User: What is the target, and where is the site?

Model: It is RimI, the ribosomal protein S18 acetylase from Bacillales. The site spans a strand from Asp136 to Met143 in the sequence below, a neighboring helix and a patch around Trp116. Wait-free of experiment, every structure and change in binding here is a prediction, not a measurement.

User: The target sequence is: MRIREYQSTDEKGWLRCRVLSFLDTAYYDNVLTQKETYENPSIELVTIEDGMVVGLIDIEYEQEERTVCSQGVGLGGMIWHIAVHPDYGRQGIGSELLFAAEEVAKRKGLNRLEAWTRNDEWVNNWYEKNNFHKIDSYLHVYMEGSQELKDSLKSEIPSLYPVQAFAHYTGKEKDSIKEQ

The starting 70-residue minibinder is: MEFSPEEIKEIAEIAQRKFSKIAKKLGYNNVAVGIEDNRLYVVLSESGEIDEKHFSLIYKRFFKDKPFFF

In silico complex, binder last:
């Protein structure tokens, strides 16, 4: 297996790997029609096996504090996408990608990686196994504005989306500041 | 359909009260409410404060153009 930087010629394979990886997860309906690009700098790695993309990781990272990551001191990176082709699962591809990306992140001067995920026990355990620790729990609520919005506010509970935020600190926090 | 400034203020106040009660019941300590583009979005946080910069990042990334949860 070979890890390298994403290239624009990988787009079809990248999209395919991602959608196949997510089919049996909470993200089954999250389908992209084109590779995401980022406003801030990024680390974008792929794992190649048998001439195809079998793993991917995308990290958007900060040039100024708290321009990408939710909280913390120092410059961090957000893992927006991480996926492993289902036929190549349980071979350590995800962890190898993560370690390779962490080495690049250190060279960029980042002191942490942050990830947000649906609250799924096996996903949480995977992040913890890879030295990530829960930093917060969020509940995100979205309601479209319409005449019905006022009526929805009178009901007990709209659609709720539990989210777990994880971080792995790969260096010291600059000022030993308590979390925000 | 667009909300008037008065409707925006009313919706925000009602949402803040409602979701503060829900947050307390569910064990979340912080509530942030935003209304933009005729959309209401709310973030409940278990431990962290949600200041204006943090909320703006959440809005731009998760609510403006995309389904949430990646």
């Amino acid at each position: 297996m070979r890890i390298r930087e994403y290239q624009s010629t990988d787009e079809k394979g990248w999209l395919r790997c991602r959608v196949l990886s997510f089919l049996d997860t909470a993200y089954y309906d999250n389908v992209l029609t084109q590779k995401e690009t980022y406003e801030n700098p990024s680390i974008e790695l792929v794992t190649i096996e048998d001439g195809m993309v079998v793993g991917l990781i995308d990290i958007e990272y900060e040039q100024e504090e708290r321009t990408v990551c939710s909280q913390g001191v120092g410059l961090g990176g957000m893992i927006w996408h991480i996926a492993v082709h289902p036929d190549y699962g349980r071979q350590g591809i995800g962890s190898e990608l993560l370690f390779a990306a962490e080495e690049v992140a250190k060279r960029k001067g980042l002191n942490r990686l942050e990830a947000w995920t649906r609250n799924d026990e096996w996903v949480n355990n995977w992040y913890e196994k890879n030295n990530f620790h829960k930093i917060d729990s969020y509940l995100h609520v979205y309601m479209e504005g319409s005449q019905e919005l006022k009526d929805s506010l009178k009901s007990e509970i709209p659609s709720l989306y539990p989210v777990q935020a994880f971080a792995h600190y790969t260096g010291k926090e600059k000022d030993s500041i308590k979390e925000q | 359909m667009e909300f008037s400034p008065e409707e925006i203020k009313e919706i925000a106040e009602i949402a803040q009260r409602k979701f503060s009660k829900i947050a307390k019941k569910l064990g979340y300590n912080n509530v942030a409410v935003g209304i933009e583009d005729n959309r209401l979005y709310v973030v409940l946080s278990e431990s962290g404060e949600i200041d204006e910069k943090h909320f703006s990042l959440i809005y731009k990334r998760f609510f403006k153009d995309k389904p949430f949860f990646f």

What do Ile11Val in helix 1 and Asp51Glu in a loop do?

Model: Predicted binding is about the same, so the start remains the working design. Valine still touches the target's Leu149 and Lys150, and glutamate keeps the salt bridge to its Arg66.

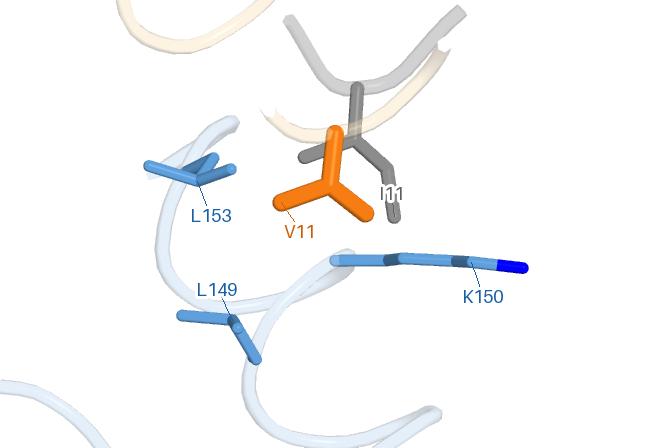
Ile11Val is shown with target Leu149, Lys150 and Leu153 (old side chain gray, new orange, target blue). Only one of the repeated predictions is pictured each time, with dashes for its possible hydrogen bonds; the text counts only contacts that most of the models share.

User: What about Tyr41Phe in strand 2, with loop mutations Pro67Lys and Phe69Tyr?

Model: This mutant outperforms in silico and becomes the working design. All three positions previously made little contact. Now Phe41 meets the target's His140, Lys67 pairs with its Glu36, and Tyr69 rests on its Trp116. Any of them could contribute.

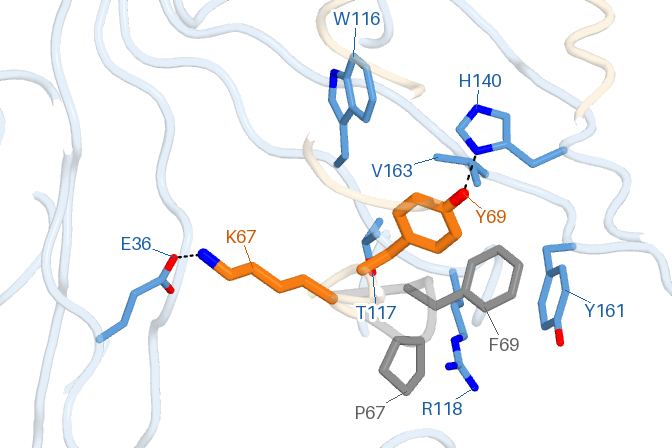
Phe69Tyr and Pro67Lys appear with target Glu36, Trp116 and Arg118.

User: And Leu40Ile in strand 2, with Lys53Tyr and His54Phe in helix 2?

Model: They tie by the score and are dropped. Ile40 keeps the backbone pairing with target Met143 but loses Leu153. Tyr53 adds hydrogen bonds to the target backbone at Val68 and Cys69, while Phe54 keeps histidine's partners. Gains and losses may cancel.

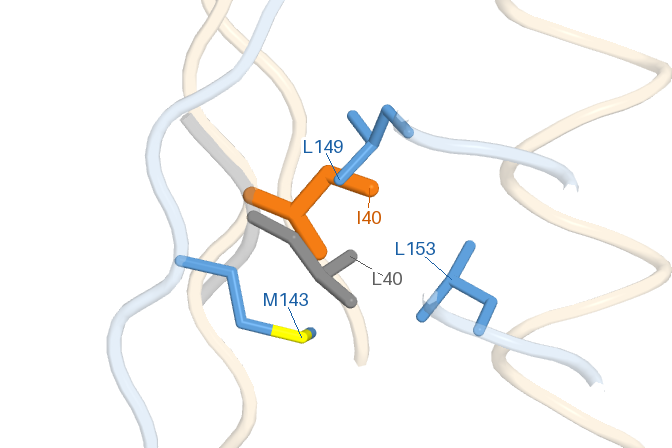
Leu40Ile is drawn with target Met143, Leu149 and Leu153.

User: Leu26Phe in helix 1 and Lys60Tyr in helix 2?

Model: Predicted binding is weaker. Leu26 only grazed target Leu139, and phenylalanine finds no lasting partner. Uncharged Tyr60 forfeits the salt bridge to target Glu39, a possible cause.

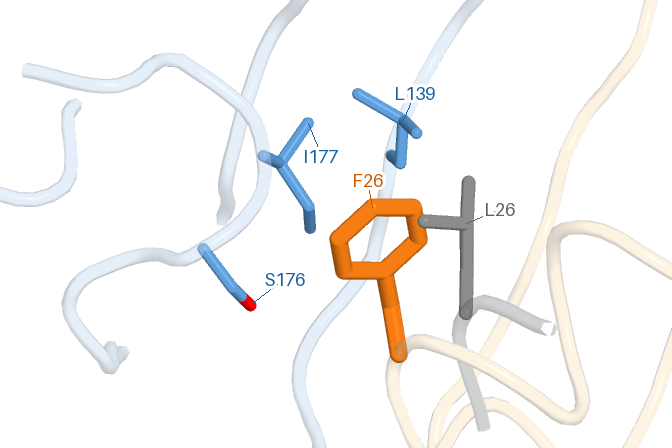
Leu26Phe appears with target Leu139, Ser176 and Ile177.

User: Leu26Val, with Leu44Glu in strand 2 and Phe63Ala in helix 2?

Model: The mutant is far inferior by the score and cannot be placed reliably. Leu44 lay against target Leu139, and Phe63 against target Tyr142. Adding charge to one hydrophobic contact and stripping the ring from another could both hurt.

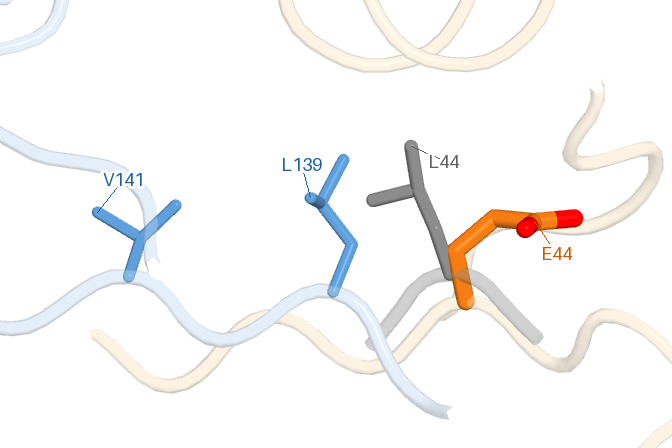
Leu44Glu is shown with target Leu139 and Val141.

User: Ile14Ala in helix 1, plus Tyr28Arg and Glu46Pro in loops?

Model: It underperforms in silico, with an uncertain placement. Ile14 touched target Leu153, and Tyr28 target Tyr138 and Leu139. Glu46 made backbone hydrogen bonds with target Asp136 and Ser137, which proline, lacking an amide hydrogen, might disrupt.

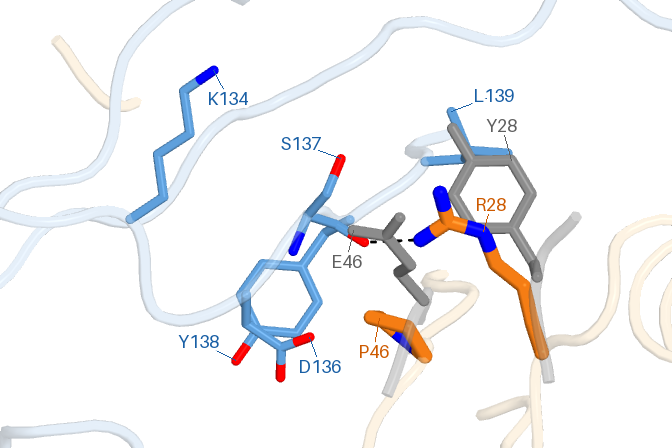
Glu46Pro and Tyr28Arg appear with target Lys134 and Asp136 through Leu139.

User: Ile11Met and Leu44Ile, with Arg61Leu in helix 2?

Model: Predicted binding is weaker, and no trustworthy complex emerges. Leucine cannot reproduce Arg61's salt bridge to target Glu36, and the other mutations reshape hydrophobic contacts. The cause stays unresolved.

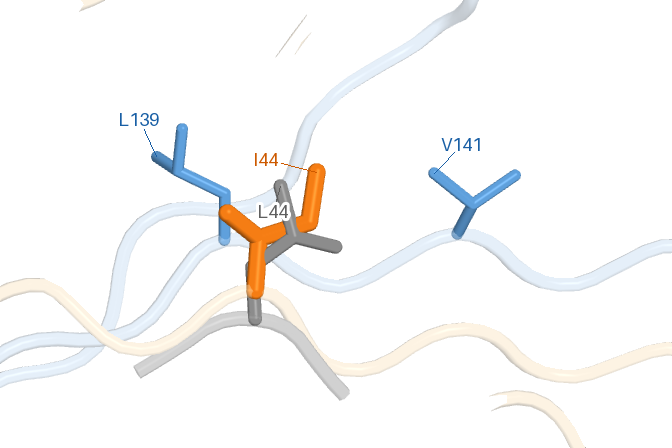
Leu44Ile is drawn with target Leu139 and Val141.

User: Ser47His in a loop, with Ile58Asn and Lys64Arg in helix 2?

Model: Predicted binding is much stronger, making this the working design. His47 trades serine's side-chain hydrogen bond to target Asp136 for packing. Asn58 keeps isoleucine's contacts with target Trp116 and His140 and adds a hydrogen bond to the latter. Where Lys64 had no partner, arginine reaches the target's Glu36 and Trp80, its flat, charged tip suiting both acid and ring. The binder also shifts, so credit cannot be divided.

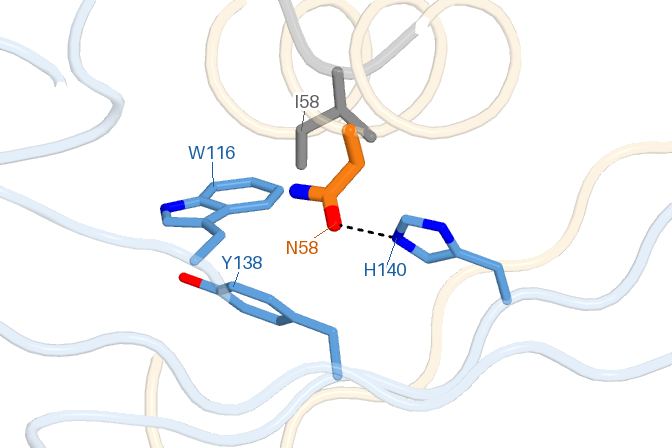
Ile58Asn appears with target Trp116, Tyr138 and His140.

User: Leu26Lys together with Tyr28Arg?

Model: The pair is superior by the score and joins the working design. Lys26 now lies against target Leu139. Arg28 keeps its own contact there, gives up target Tyr138 and hydrogen-bonds to target Ser137. Long side chains plausibly cover the leucine while keeping their charges exposed.

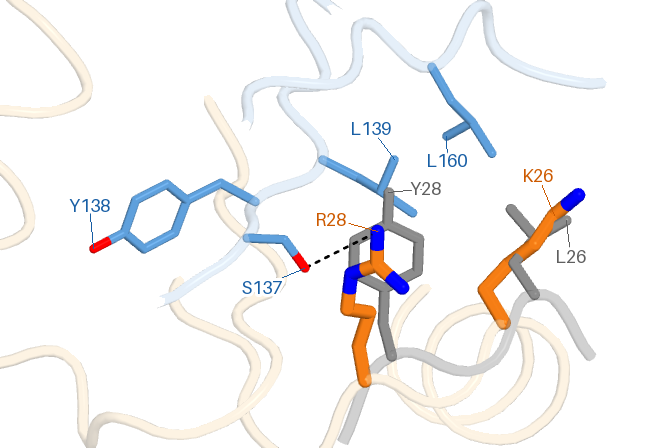
Tyr28Arg and Leu26Lys are shown with target Ser137, Tyr138 and Leu139.

User: Glu10Trp and Ala15Ile in helix 1, with Leu44Val?

Model: This underperforms badly in silico, with no dependable pose. Tryptophan cannot keep Glu10's salt bridge to target Lys150. Isoleucine may crowd target Leu153, where Ala15 fitted, and valine may fall short of target Leu139.

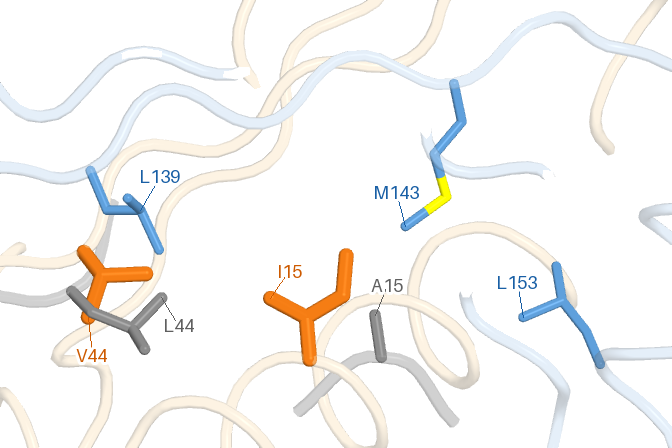
Leu44Val and Ala15Ile appear with target Leu139, Met143 and Leu153.

User: Glu10Tyr and Arg28Asp, with Phe70Trp at the tail?

Model: Predicted binding is much weaker. Tyr10 loses the target's Lys150, and the short Asp28 loses its Ser137 and Leu139, both plausible costs. Position 70 has no stable contact either way.

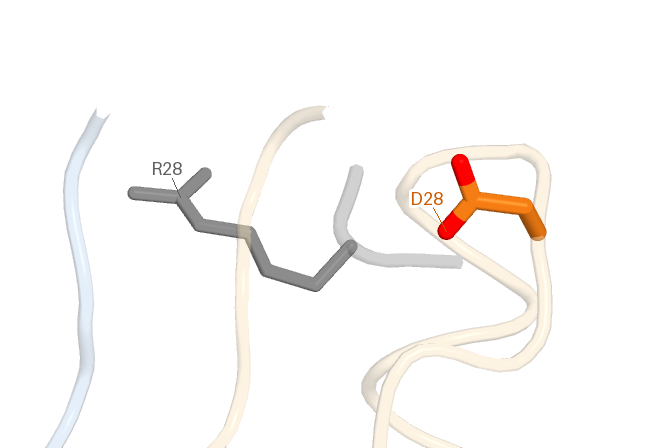
Arg28Asp is overlaid on the old binder, with no target residue near enough to draw.

User: Phe19Arg in helix 1, with Leu44Thr and Phe70Asn?

Model: The result is far inferior by the score. The binder shifts, and Arg19 leaves phenylalanine's hydrophobic partners, target Val141 and Pro158, for hydrogen bonds around target Ser137. Thr44 keeps its backbone bond to target Leu139 but not the packing, while Asn70 stays unengaged. Lost hydrophobic contact may be the cost.

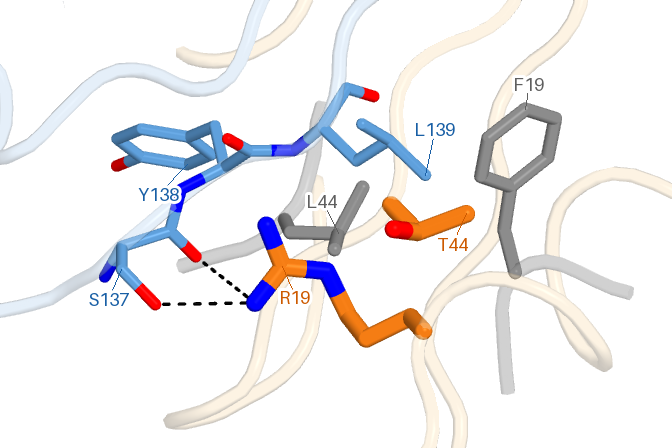
Phe19Arg and Leu44Thr are overlaid on the old binder near target Ser137, Tyr138 and Leu139.

User: Leu44Met, with Glu49Ile in a loop?

Model: Predicted binding is far weaker. Met44 retains target Leu139, and position 49, previously free, gains target Ile135, Asp136 and Ile177. Those contacts don't explain the drop, though the pose shifts and the binder's Lys18, Arg28 and Phe41 lose packing.

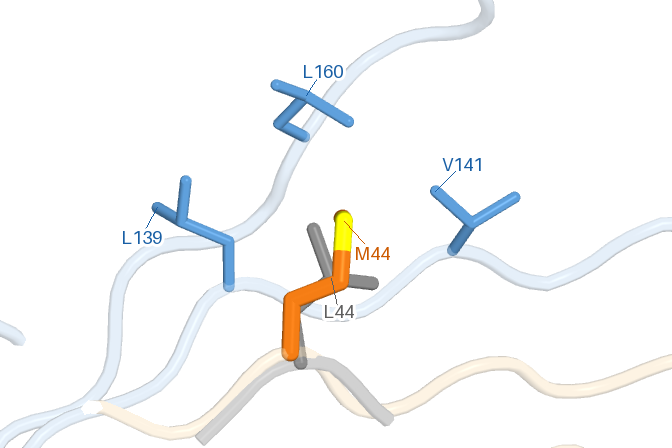
Leu44Met is drawn with target Leu139, Val141 and Leu160.

User: Lys18Arg in helix 1 and His54Glu?

Model: The mutant holds level in silico and is not kept. Arg18 preserves hydrogen bonds to the target backbone at Leu153 and Glu156 but loses Pro158. Glu54 still hydrogen-bonds to target Tyr138 and adds a salt bridge to target Arg66, without net benefit.

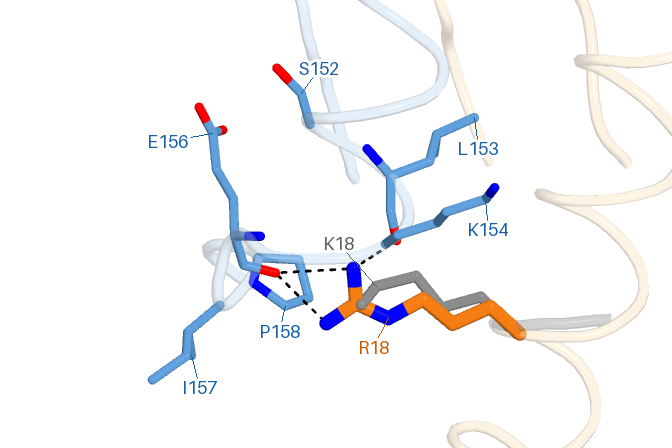
Lys18Arg appears with target Leu153, Glu156 and Pro158.

User: Asn58Ile and Asp65Lys, both in helix 2?

Model: Predicted binding is much weaker. Ile58 packs as asparagine did but cannot hydrogen-bond to target His140. Asp65 bonded to the target's Tyr27 and Arg118, whereas lysine merely brushes its Trp80. Either polar loss could matter.

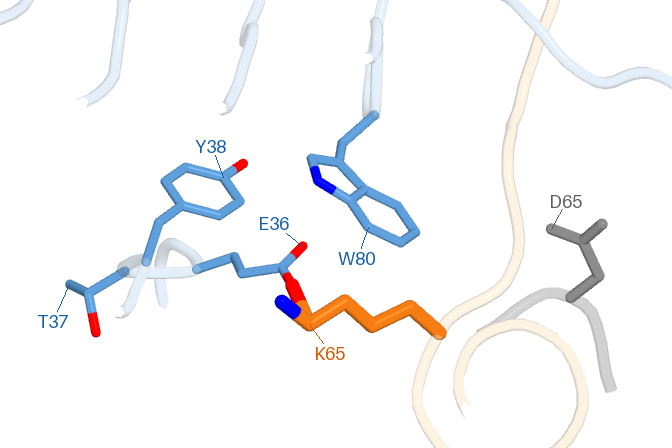
Asp65Lys is overlaid on the old binder near target Glu36, Tyr38 and Trp80.

User: Glu10Pro and Glu46Val, with Leu57Tyr in helix 2?

Model: They underperform heavily in silico, leaving the placement uncertain. Proline removes the charge facing target Lys150 and may bend helix 1. Valine cannot make a side-chain hydrogen bond to target Ser137. Tyrosine may overfill Leu57's niche among target Val68, Cys69, Ser70 and Trp116.

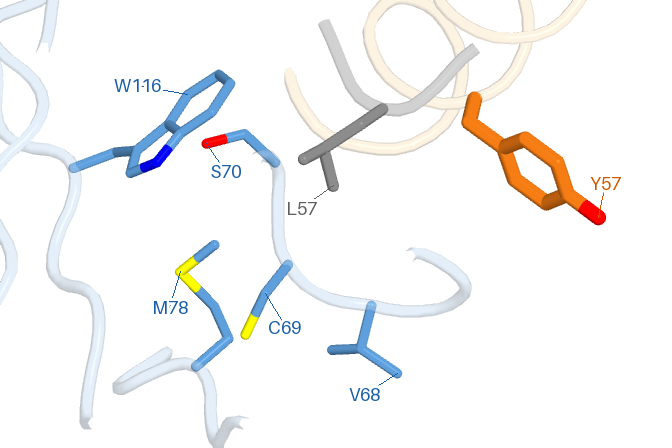
Leu57Tyr is laid onto the earlier pose near target Val68, Cys69, Ser70 and Trp116.

User: Ile14Ala, with Lys67Gln and Tyr69Thr in the tail?

Model: Predicted binding is essentially unchanged, and the working design stays. Ala14 gives up most contact with target Lys150 and Leu153. Positions 67 and 69 had already drifted from their partners; Gln67 stays free, and Thr69 touches target Asp29. With Ile14Ala tolerated here and Tyr28Arg adopted, Glu46Pro looks the likeliest culprit in their earlier combination.

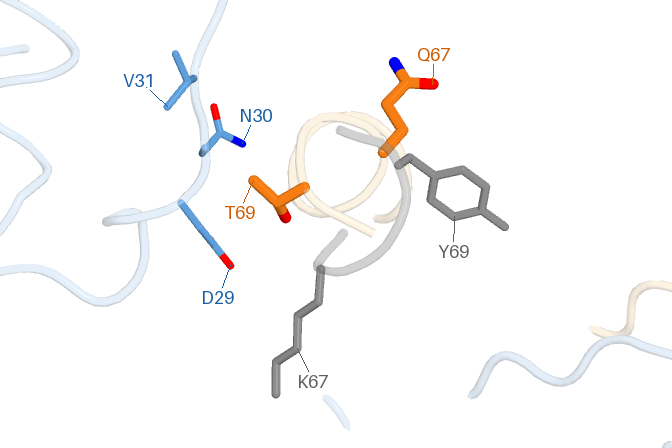
Tyr69Thr and Lys67Gln are overlaid on the old binder near target Asp29, Asn30 and Val31.

User: Lys53Tyr, His54Ser and Asp65Val?

Model: This mutant is far inferior by the score and docks differently. Tyr53 moves from the target's Arg66 to its Leu149 and Leu153, Ser54 loses its Tyr138, and Val65 leaves its Tyr27 for the area around Ala115. Losing polar anchors may have unseated helix 2.

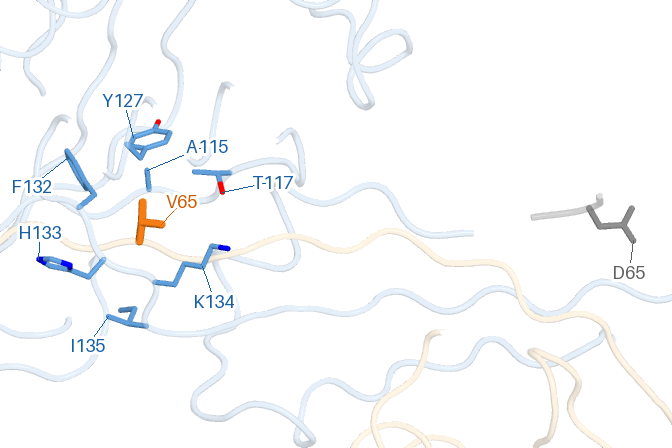
Asp65Val is overlaid on the old binder near target Ala115, Tyr127 and Phe132.

User: Which design is best overall?

Model: The one carrying Leu26Lys, Tyr28Arg, Tyr41Phe, Ser47His, Ile58Asn, Lys64Arg, Pro67Lys and Phe69Tyr. Its predicted binding is much stronger than the start's, with a confidently modelled interface.

Its sequence is: MEFSPEEIKEIAEIAQRKFSKIAKKKGRNNVAVGIEDNRLFVVLSEHGEIDEKHFSLNYKRFFRDKKFYF

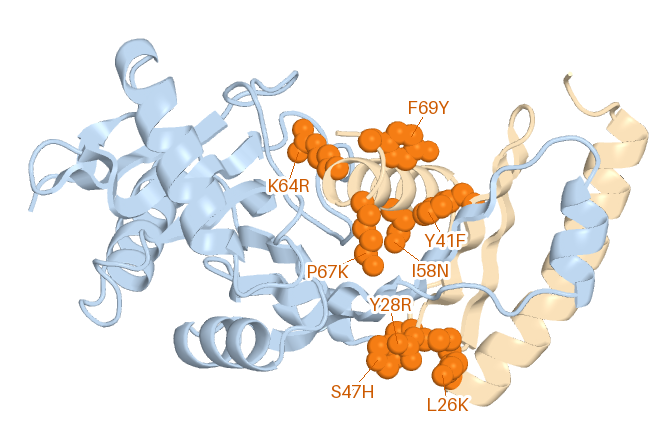
The final complex shows the target pale blue, the binder pale orange and changed side chains as orange spheres.

User: What does this target want from a binder?

Model: The predictions favor a strand whose positions 40, 42, 44 and 46 pair with the target backbone from Met143 to Ser137. Leucine is the safest choice at 44: every mutant replacing it fared worse, though all carried other mutations.

On helix 1, they favor hydrophobic Ile11, Ala15 and Phe19 against the target's Leu149, Leu153 and Val141, and Glu10 facing its Lys150. Long, basic side chains at 26 and 28 suit target Leu139. On helix 2, they favor Leu57 beside target Trp116, Asn58 bonding to target His140, arginines at 61 and 64 by target Trp80, and Asp65 at target Tyr27.

They argue against proline at 10 or 46, charge at 19 or 44, extra bulk at 15 or 57, and removing helix 2's polar anchors, although none of these was examined alone.